A phenylalanine stands exposed on a helix of the target, a bacterial protein annotated as a ferredoxin. With nearby leucines, a valine and an isoleucine, it forms a nonpolar patch edged by polar and charged side chains.

Target sequence: MPHQTHTSTAMNDCIQQCLACYTTCQQTALTHCLELGGEHVEPTHFRLMIDCAEVCRSAAALMANGSAFHAAQCVVCADICRACAESCKRVGDMDNCVQACERCAESCEAMASGGGRSATGHTAGTSARAS

Starting design, a helical minibinder of 94 residues: MSELFRLIRELWRVAKRQVEAGGASEEIRALYKTADATHRVFQLFDGDLSQEALVIRILLGHFEKMLSRLSDTAESREARAIIREIIRYAARQQ

Folding the sequences together gives this model.
Amino acid sequence: MPHQTHTSTAMNDCIQQCLACYTTCQQTALTHCLELGGEHVEPTHFRLMIDCAEVCRSAAALMANGSAFHAAQCVVCADICRACAESCKRVGDMDNCVQACERCAESCEAMASGGGRSATGHTAGTSARAS
Amino acid sequence: MSELFRLIRELWRVAKRQVEAGGASEEIRALYKTADATHRVFQLFDGDLSQEALVIRILLGHFEKMLSRLSDTAESREARAIIREIIRYAARQQ
């Protein structure tokens, strides 16, 4: 029993993907996007970049802390990462963010599914269709 | 309005005037593009960008790069002065 909290290999990978996505989106928004201007600072796109960075940081923290709410946060994180990746594809010259967001979203989706029949399972129909 | 946002707006205003007057150098036109994007982002968040150490450090680098791309000429003098003031202010937030 080496730890107080049991963190799976999958969860550790998800934490790392979230931290990578956080730093990639934050740095790219405040350097690359500010330098390019135009579509790269369009309000909807730029808010998605900042929102994605913030939710990824939060999801990583909840997983690392062993929070019972990490799976729910991963659902939100995956949704925002998918939206951010699509926005990055649309504006172009954002390949690093597209890749980071897609990897993070995939990992968060797996983490959310791995939550199984938890307290959130009371809304089974919603859980089965939501994603 | 925050002092950082006020200085960013002043930089944008100076660069905008120079480009609109015509005859601006490529350095000033590039400055205006970046200053305009920075100003629009700060307007979007009303100066409420995160106070995280990472955000402040990235912004310092952004303005240091902006300054380094401007030759020290009569044309650039006012913009360079404002950028130096921004850098000084942001560094104090560290």

That phenylalanine is target F46. The binder's second helix lies across it, while the third follows the target from Y22 to E35. All structures and outcomes here come from computation, with effects judged by scoring modelled interfaces rather than by experiment. Each mutant is built on the running best, and mutated positions always belong to the binder.

## Mutant 1

What follows from L to S at position 59 and H to M at position 62, both in helix 3?

Result: Predicted affinity decreases sharply. Binder L59 originally grazes target L30 and L34, and binder H62 rests on the latter. The mutant cannot be placed reliably, so neither mutation can be singled out, and the starting design stays.

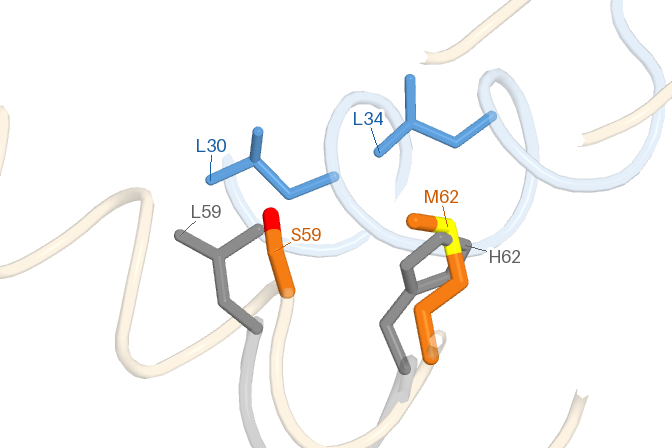
L to S at position 59 and H to M at position 62, with old side chains gray, new ones orange, and target L30 and L34 blue. Here and below, any dashes link polar atoms that lie close in one sampled model; the text follows the consensus of the predictions, so the two can differ.

## Mutant 2

What about two valines, A to V at position 15 in helix 1 and T to V at position 34 in helix 2?

Result: Predicted affinity increases greatly, and this becomes the running best. Position 15 has no lasting target contact either way. At 34, threonine only brushes target L34 and E35, whereas valine packs against E35. Replacing a hydroxyl with a methyl may suit that glutamate's carbon stem, though the mutations are not tested separately. Binder D48 also gains a salt bridge to target R47.

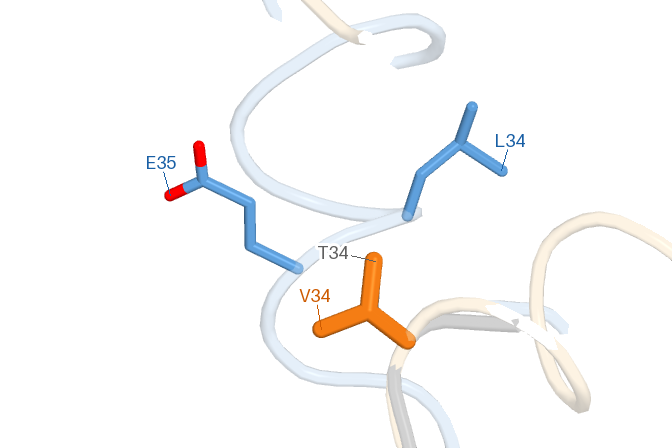
T to V at position 34, beside target L34 and E35.

## Mutant 3

How does helix 3 take V to T at position 55 and H to I at position 62?

Result: The mutant is far inferior by the score. Binder T55 still touches target L30 and hydrogen bonds to target Q26, while position 62 leaves target L34 for L30 and T31. Binder L59 loses target L30. The new hydrogen bond may not repay the altered packing.

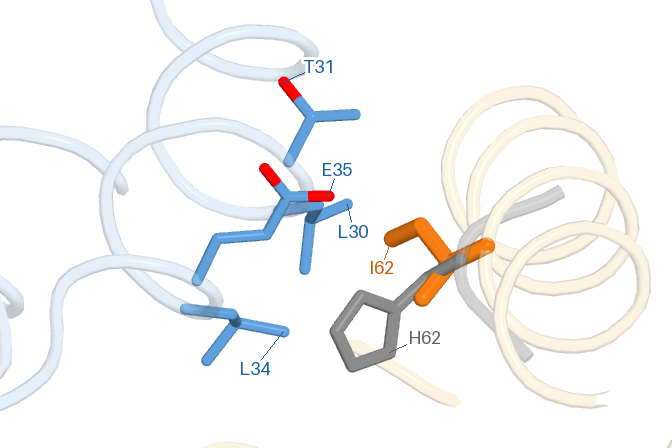
H to I at position 62, with target L30, T31, L34 and E35.

## Mutant 4

What if we combine A to L at position 37, F to M at position 45 and E to A at position 52?

Result: The set is predicted to be very harmful, and no dependable complex emerges. In the running best, binder A37 meets target V41, binder F45 covers the patch around target F46, and the binder's loop residue E52 hydrogen bonds to target Q26. Leucine may be too large for the alanine's place.

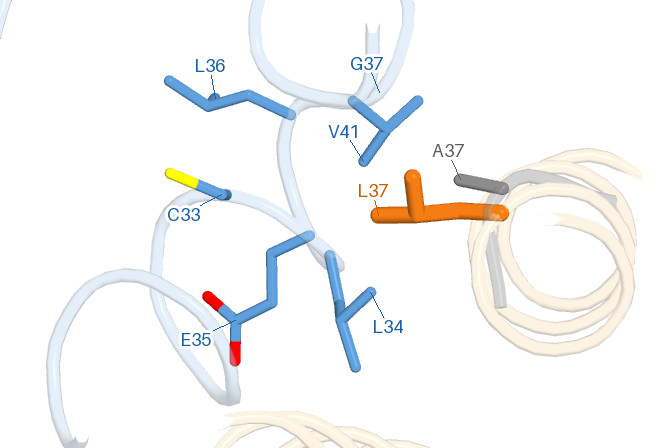
A to L at position 37, laid onto the earlier pose near target L34 and V41.

## Mutant 5

Does L to F at position 49, in helix 2, make a difference alone?

Result: It is expected to reduce affinity. The ring keeps leucine's contacts with target L30 and I50 and adds F46, but binder V55 comes off target L30. A bigger side chain may win a contact at a neighbour's expense.

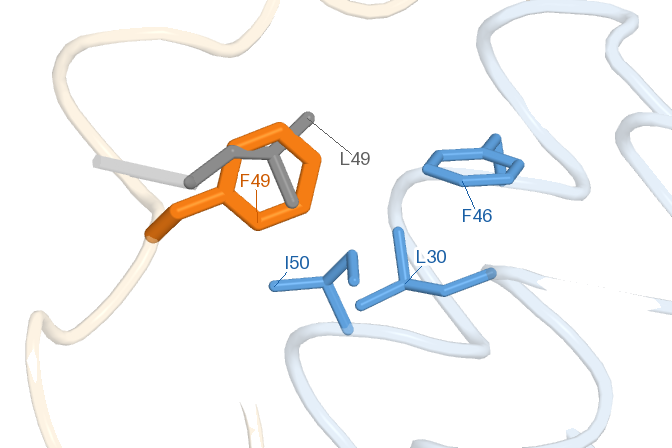
L to F at position 49, among target L30, F46 and I50.

## Mutant 6

What do D to W at position 48, E to F at position 52 and I to R at position 58 do together?

Result: Predicted affinity falls steeply, leaving no trustworthy pose. The mutations remove binder D48, which pairs with target R47, and binder E52, which bonds to target Q26. They also put a charge where binder I58 packs on target Q26, Q27 and L30. Any of these could be costly.

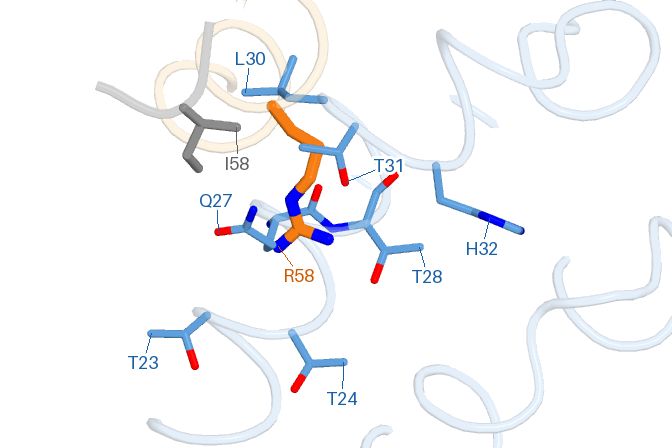
I to R at position 58, overlaid on the earlier pose by target Q27, L30 and T31.

## Mutant 7

Staying nonpolar, what comes of L to V at position 49 with I to F at position 58?

Result: By the score, the pair is much inferior, and its placement is uncertain. Both original side chains touch target L30. Shrinking one and enlarging the other preserves their oily character, which suggests that shape matters here too.

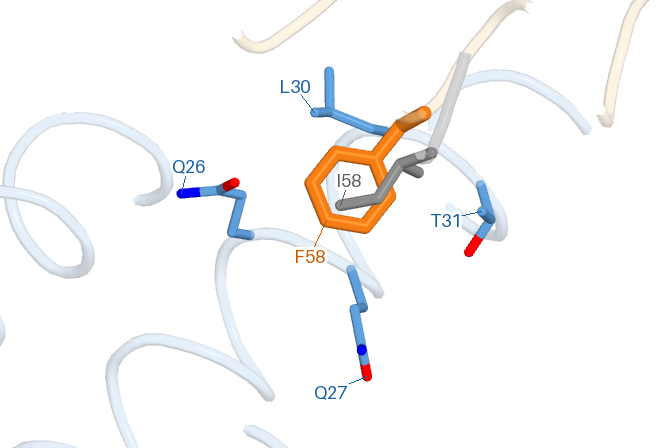
I to F at position 58, facing target Q26, Q27, L30 and T31.

## Mutant 8

How would you rate E to K at position 52, L to Y at position 54 and I to W at position 58?

Result: They are expected to reduce affinity substantially. Binder K52 finds no steady partner, position 54 trades target Y22 for L30, and position 58 leaves target Q26 and Q27 while reaching L34. The salt bridge to target R47 disappears. The large rings may displace the binder, despite a new hydrogen bond from the tryptophan to the backbone of target L30.

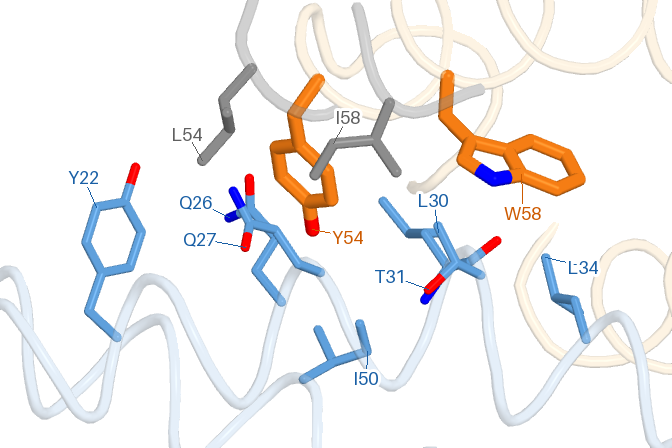
L to Y at position 54 and I to W at position 58, with target Y22, Q26, L30 and L34.

## Mutant 9

What does H to Q at position 62 do by itself?

Result: It is predicted to be helpful and joins the running best. Histidine lies against target L34, whereas glutamine packs on target T31 and hydrogen bonds to E35. Its flexible amide plausibly suits this polar edge. In helix 2, binder K33 gains target L36, and binder A37 gains target L34.

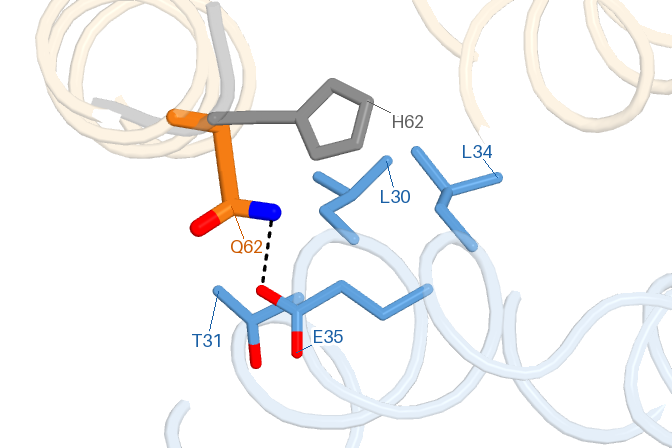
H to Q at position 62, near target L30, T31, L34 and E35.

## Mutant 10

Where do T to W at position 38 and E to L at position 52 lead?

Result: Predicted affinity decreases greatly, with no convincing arrangement of the two chains. Binder T38, in helix 2, sits against target L34, where tryptophan may not fit. Leucine at 52 cannot reproduce glutamate's polar links to target Y22, Q26 and R57.

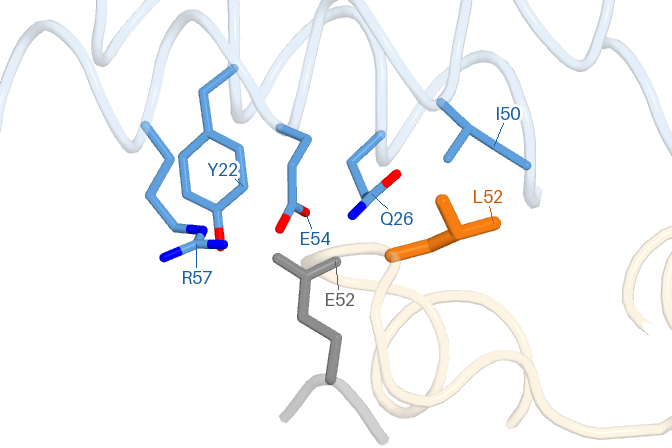
E to L at position 52, set on the earlier pose beside target Y22, Q26, E54 and R57.

## Mutant 11

And T to G at position 38, paired with I to L at position 58?

Result: This pair is predicted to be strongly harmful, and the pose is unresolved. Glycine removes the side chain that touches target L34 and tends to loosen helices. Leucine branches differently from isoleucine and may fit less well beside target L30.

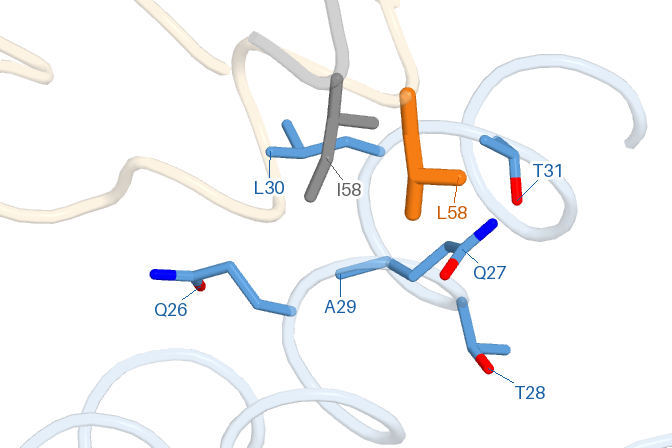
I to L at position 58, superimposed on the earlier pose with target Q26, Q27 and L30.

## Mutant 12

What happens with E to K at position 52 in the loop, plus R to E at position 84 and A to L at position 90 in helix 4?

Result: The mutant is superior by the score, and all three mutations carry forward. Neither helix 4 position holds a target contact. Lysine at 52 gives up glutamate's polar links and only skims target I50 and E54, but it removes a negative charge close to target E54. Relief of that repulsion is a possible reason, though no mutant isolates it.

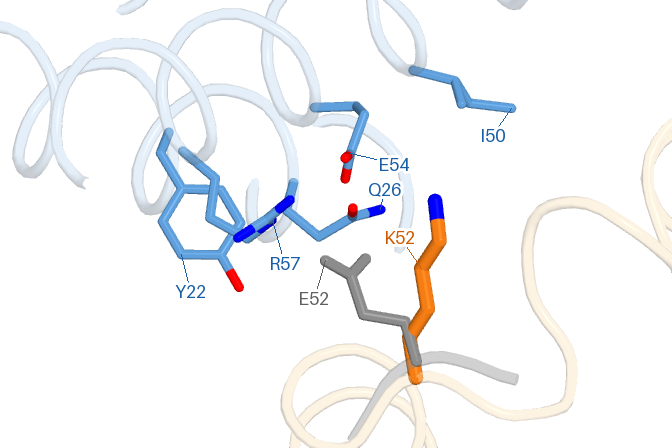
E to K at position 52, with target Y22, Q26, I50, E54 and R57.

## Mutant 13

What would you expect from V to L at position 41, F to D at position 45 and I to T at position 58?

Result: A large decrease in predicted affinity follows, without a credible pose. Binder V41 normally nestles against target L34, V41 and F46, with binder F45 on the same patch. Burying aspartate there is probably expensive, although the other two mutations may contribute.

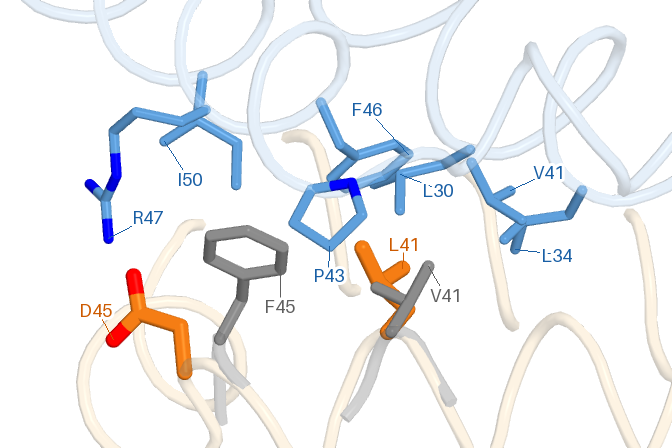
V to L at position 41 and F to D at position 45, laid onto the earlier pose over target L34, V41, F46 and I50.

## Mutant 14

How do three aromatic mutations fare: A to F at position 37, F to Y at position 45 and L to F at position 59?

Result: They are expected to reduce affinity severely, and the binder cannot be positioned with confidence. Each enlarges a side chain already in contact: 37 with target L34 and V41, 45 with the patch around target F46, and 59 with target L30. Crowding is a reasonable guess.

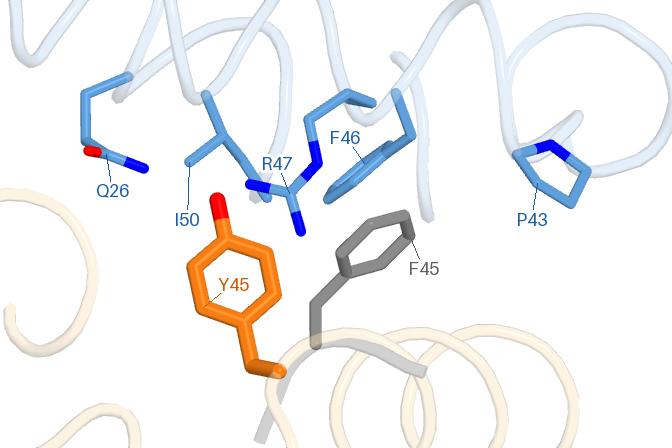
F to Y at position 45, placed on the earlier pose by target P43, F46, R47 and I50.

## Mutant 15

What is the effect of V to I at position 34, F to M at position 45 and L to D at position 54?

Result: The combination is predicted to be harmless, scoring about level, so the running best stays. Binder I34 packs on target E35. Methionine keeps target F46, R47 and I50 but misses P43. Aspartate exchanges packing on target Y22, T23 and Q26 for a hydrogen bond to Y22. Small gains and losses may cancel.

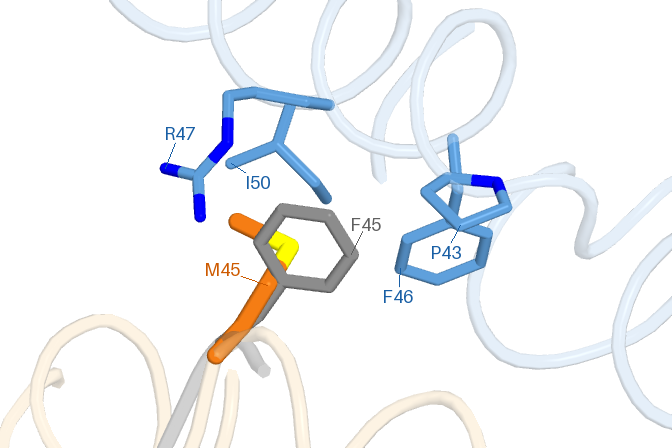
F to M at position 45, against target P43, F46, R47 and I50.

## Mutant 16

What if F to M at position 45 comes instead with I to L at position 58 and Q to N at position 62?

Result: Predicted affinity drops markedly. Methionine makes the same contacts as in the previous mutant, and leucine keeps isoleucine's partners. The shorter asparagine loses target T31 and E35, bonding instead to the backbone of target L30. Lost reach at 62 is one suspect, and altered shape at 58 another.

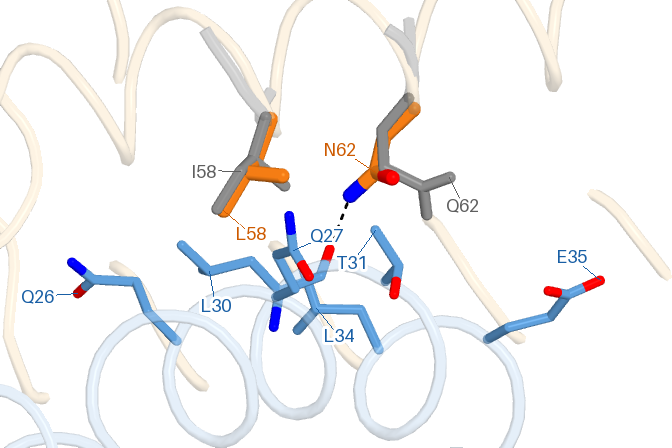
I to L at position 58 and Q to N at position 62, along target Q27, L30, T31 and E35.

## Mutant 17

How does the design respond to K to L at position 33, in helix 2?

Result: This single mutation is far inferior by the score. Lysine packs on target L36, while leucine merely brushes target L34, and binder D48 slips off target I50. Lysine's long carbon chain may supply reach that leucine lacks, though these modest changes hardly explain so large a loss.

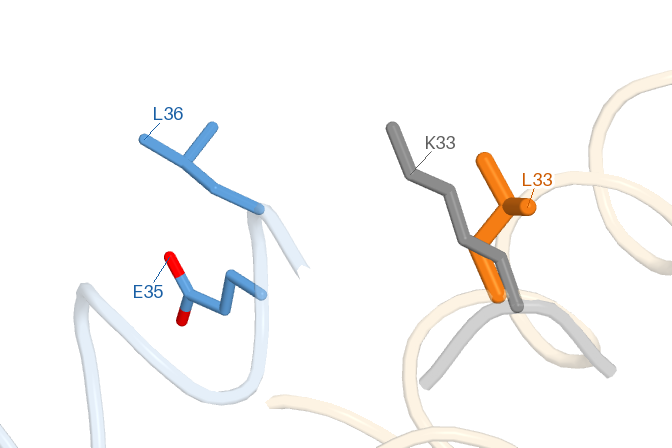
K to L at position 33, near target E35 and L36.

## Mutant 18

What does one extra carbon do, with V to I at position 55?

Result: Predicted affinity decreases. Isoleucine touches target Q26 and L30 just as valine does, but neighbouring binder L54 loses target T23. The added bulk may nudge helix 3 out of place.

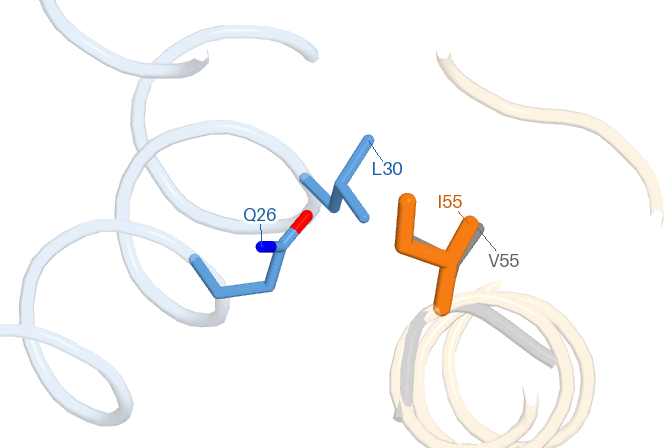
V to I at position 55, beside target Q26 and L30.

## Mutant 19

What about L to K at position 49, I to T at position 58 and L to K at position 59?

Result: Together they are predicted to be very harmful, and no reliable pose is found. All three original side chains pack on target L30. Two charges and a hydroxyl probably make poor surroundings for that leucine.

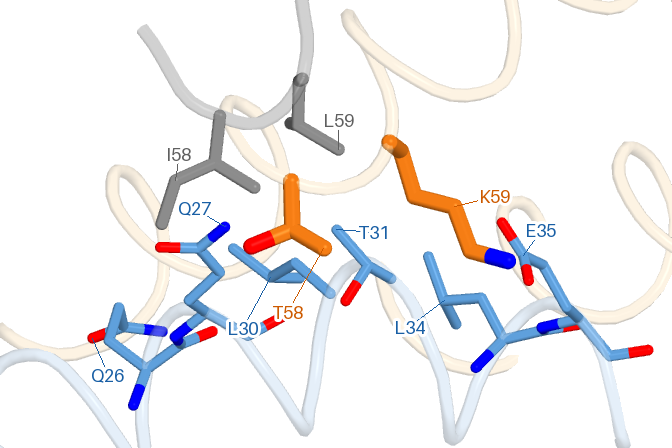
I to T at position 58 and L to K at position 59, overlaid on the earlier pose around target Q26, Q27, L30 and L34.

## The overall best

Mutant 12 is the best design, far superior to the start by the score. It carries A to V at position 15, T to V at 34, E to K at 52, H to Q at 62, R to E at 84 and A to L at 90.

Final sequence: MSELFRLIRELWRVVKRQVEAGGASEEIRALYKVADATHRVFQLFDGDLSQKALVIRILLGQFEKMLSRLSDTAESREARAIIEEIIRYLARQQ

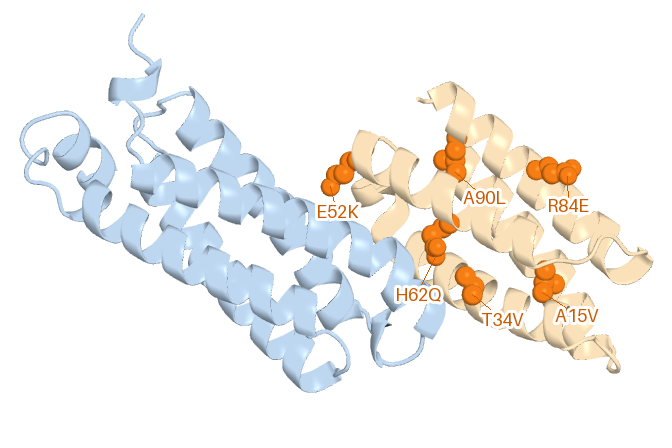
The final complex, with the target pale blue, the binder pale orange and side chains that differ from the start as orange spheres.

So what does this target want? The predictions favor a closely fitted nonpolar centre. On binder helix 2, small A37 and V41 cover target L34 and V41, while binder F45 lies over target F46 and I50, where methionine is tolerated in one combination. Binder L49, V55, I58 and L59 surround target L30 with aliphatic side chains. Every mutant that replaces I58 scores far lower, though always with other mutations present.

At the rim, the predictions favor reach and matched polarity: lysine at 33 against target L36, aspartate at 48 opposite target R47, and glutamine at 62 with lysine at 65 for target E35. Valine at 34 and lysine at 52 belong to favored combinations, without individual proof.

They disfavor extra bulk at 49 or 55 and leucine at 33. Less directly, from the combined mutations, they argue against adding charges or large rings to the nonpolar centre.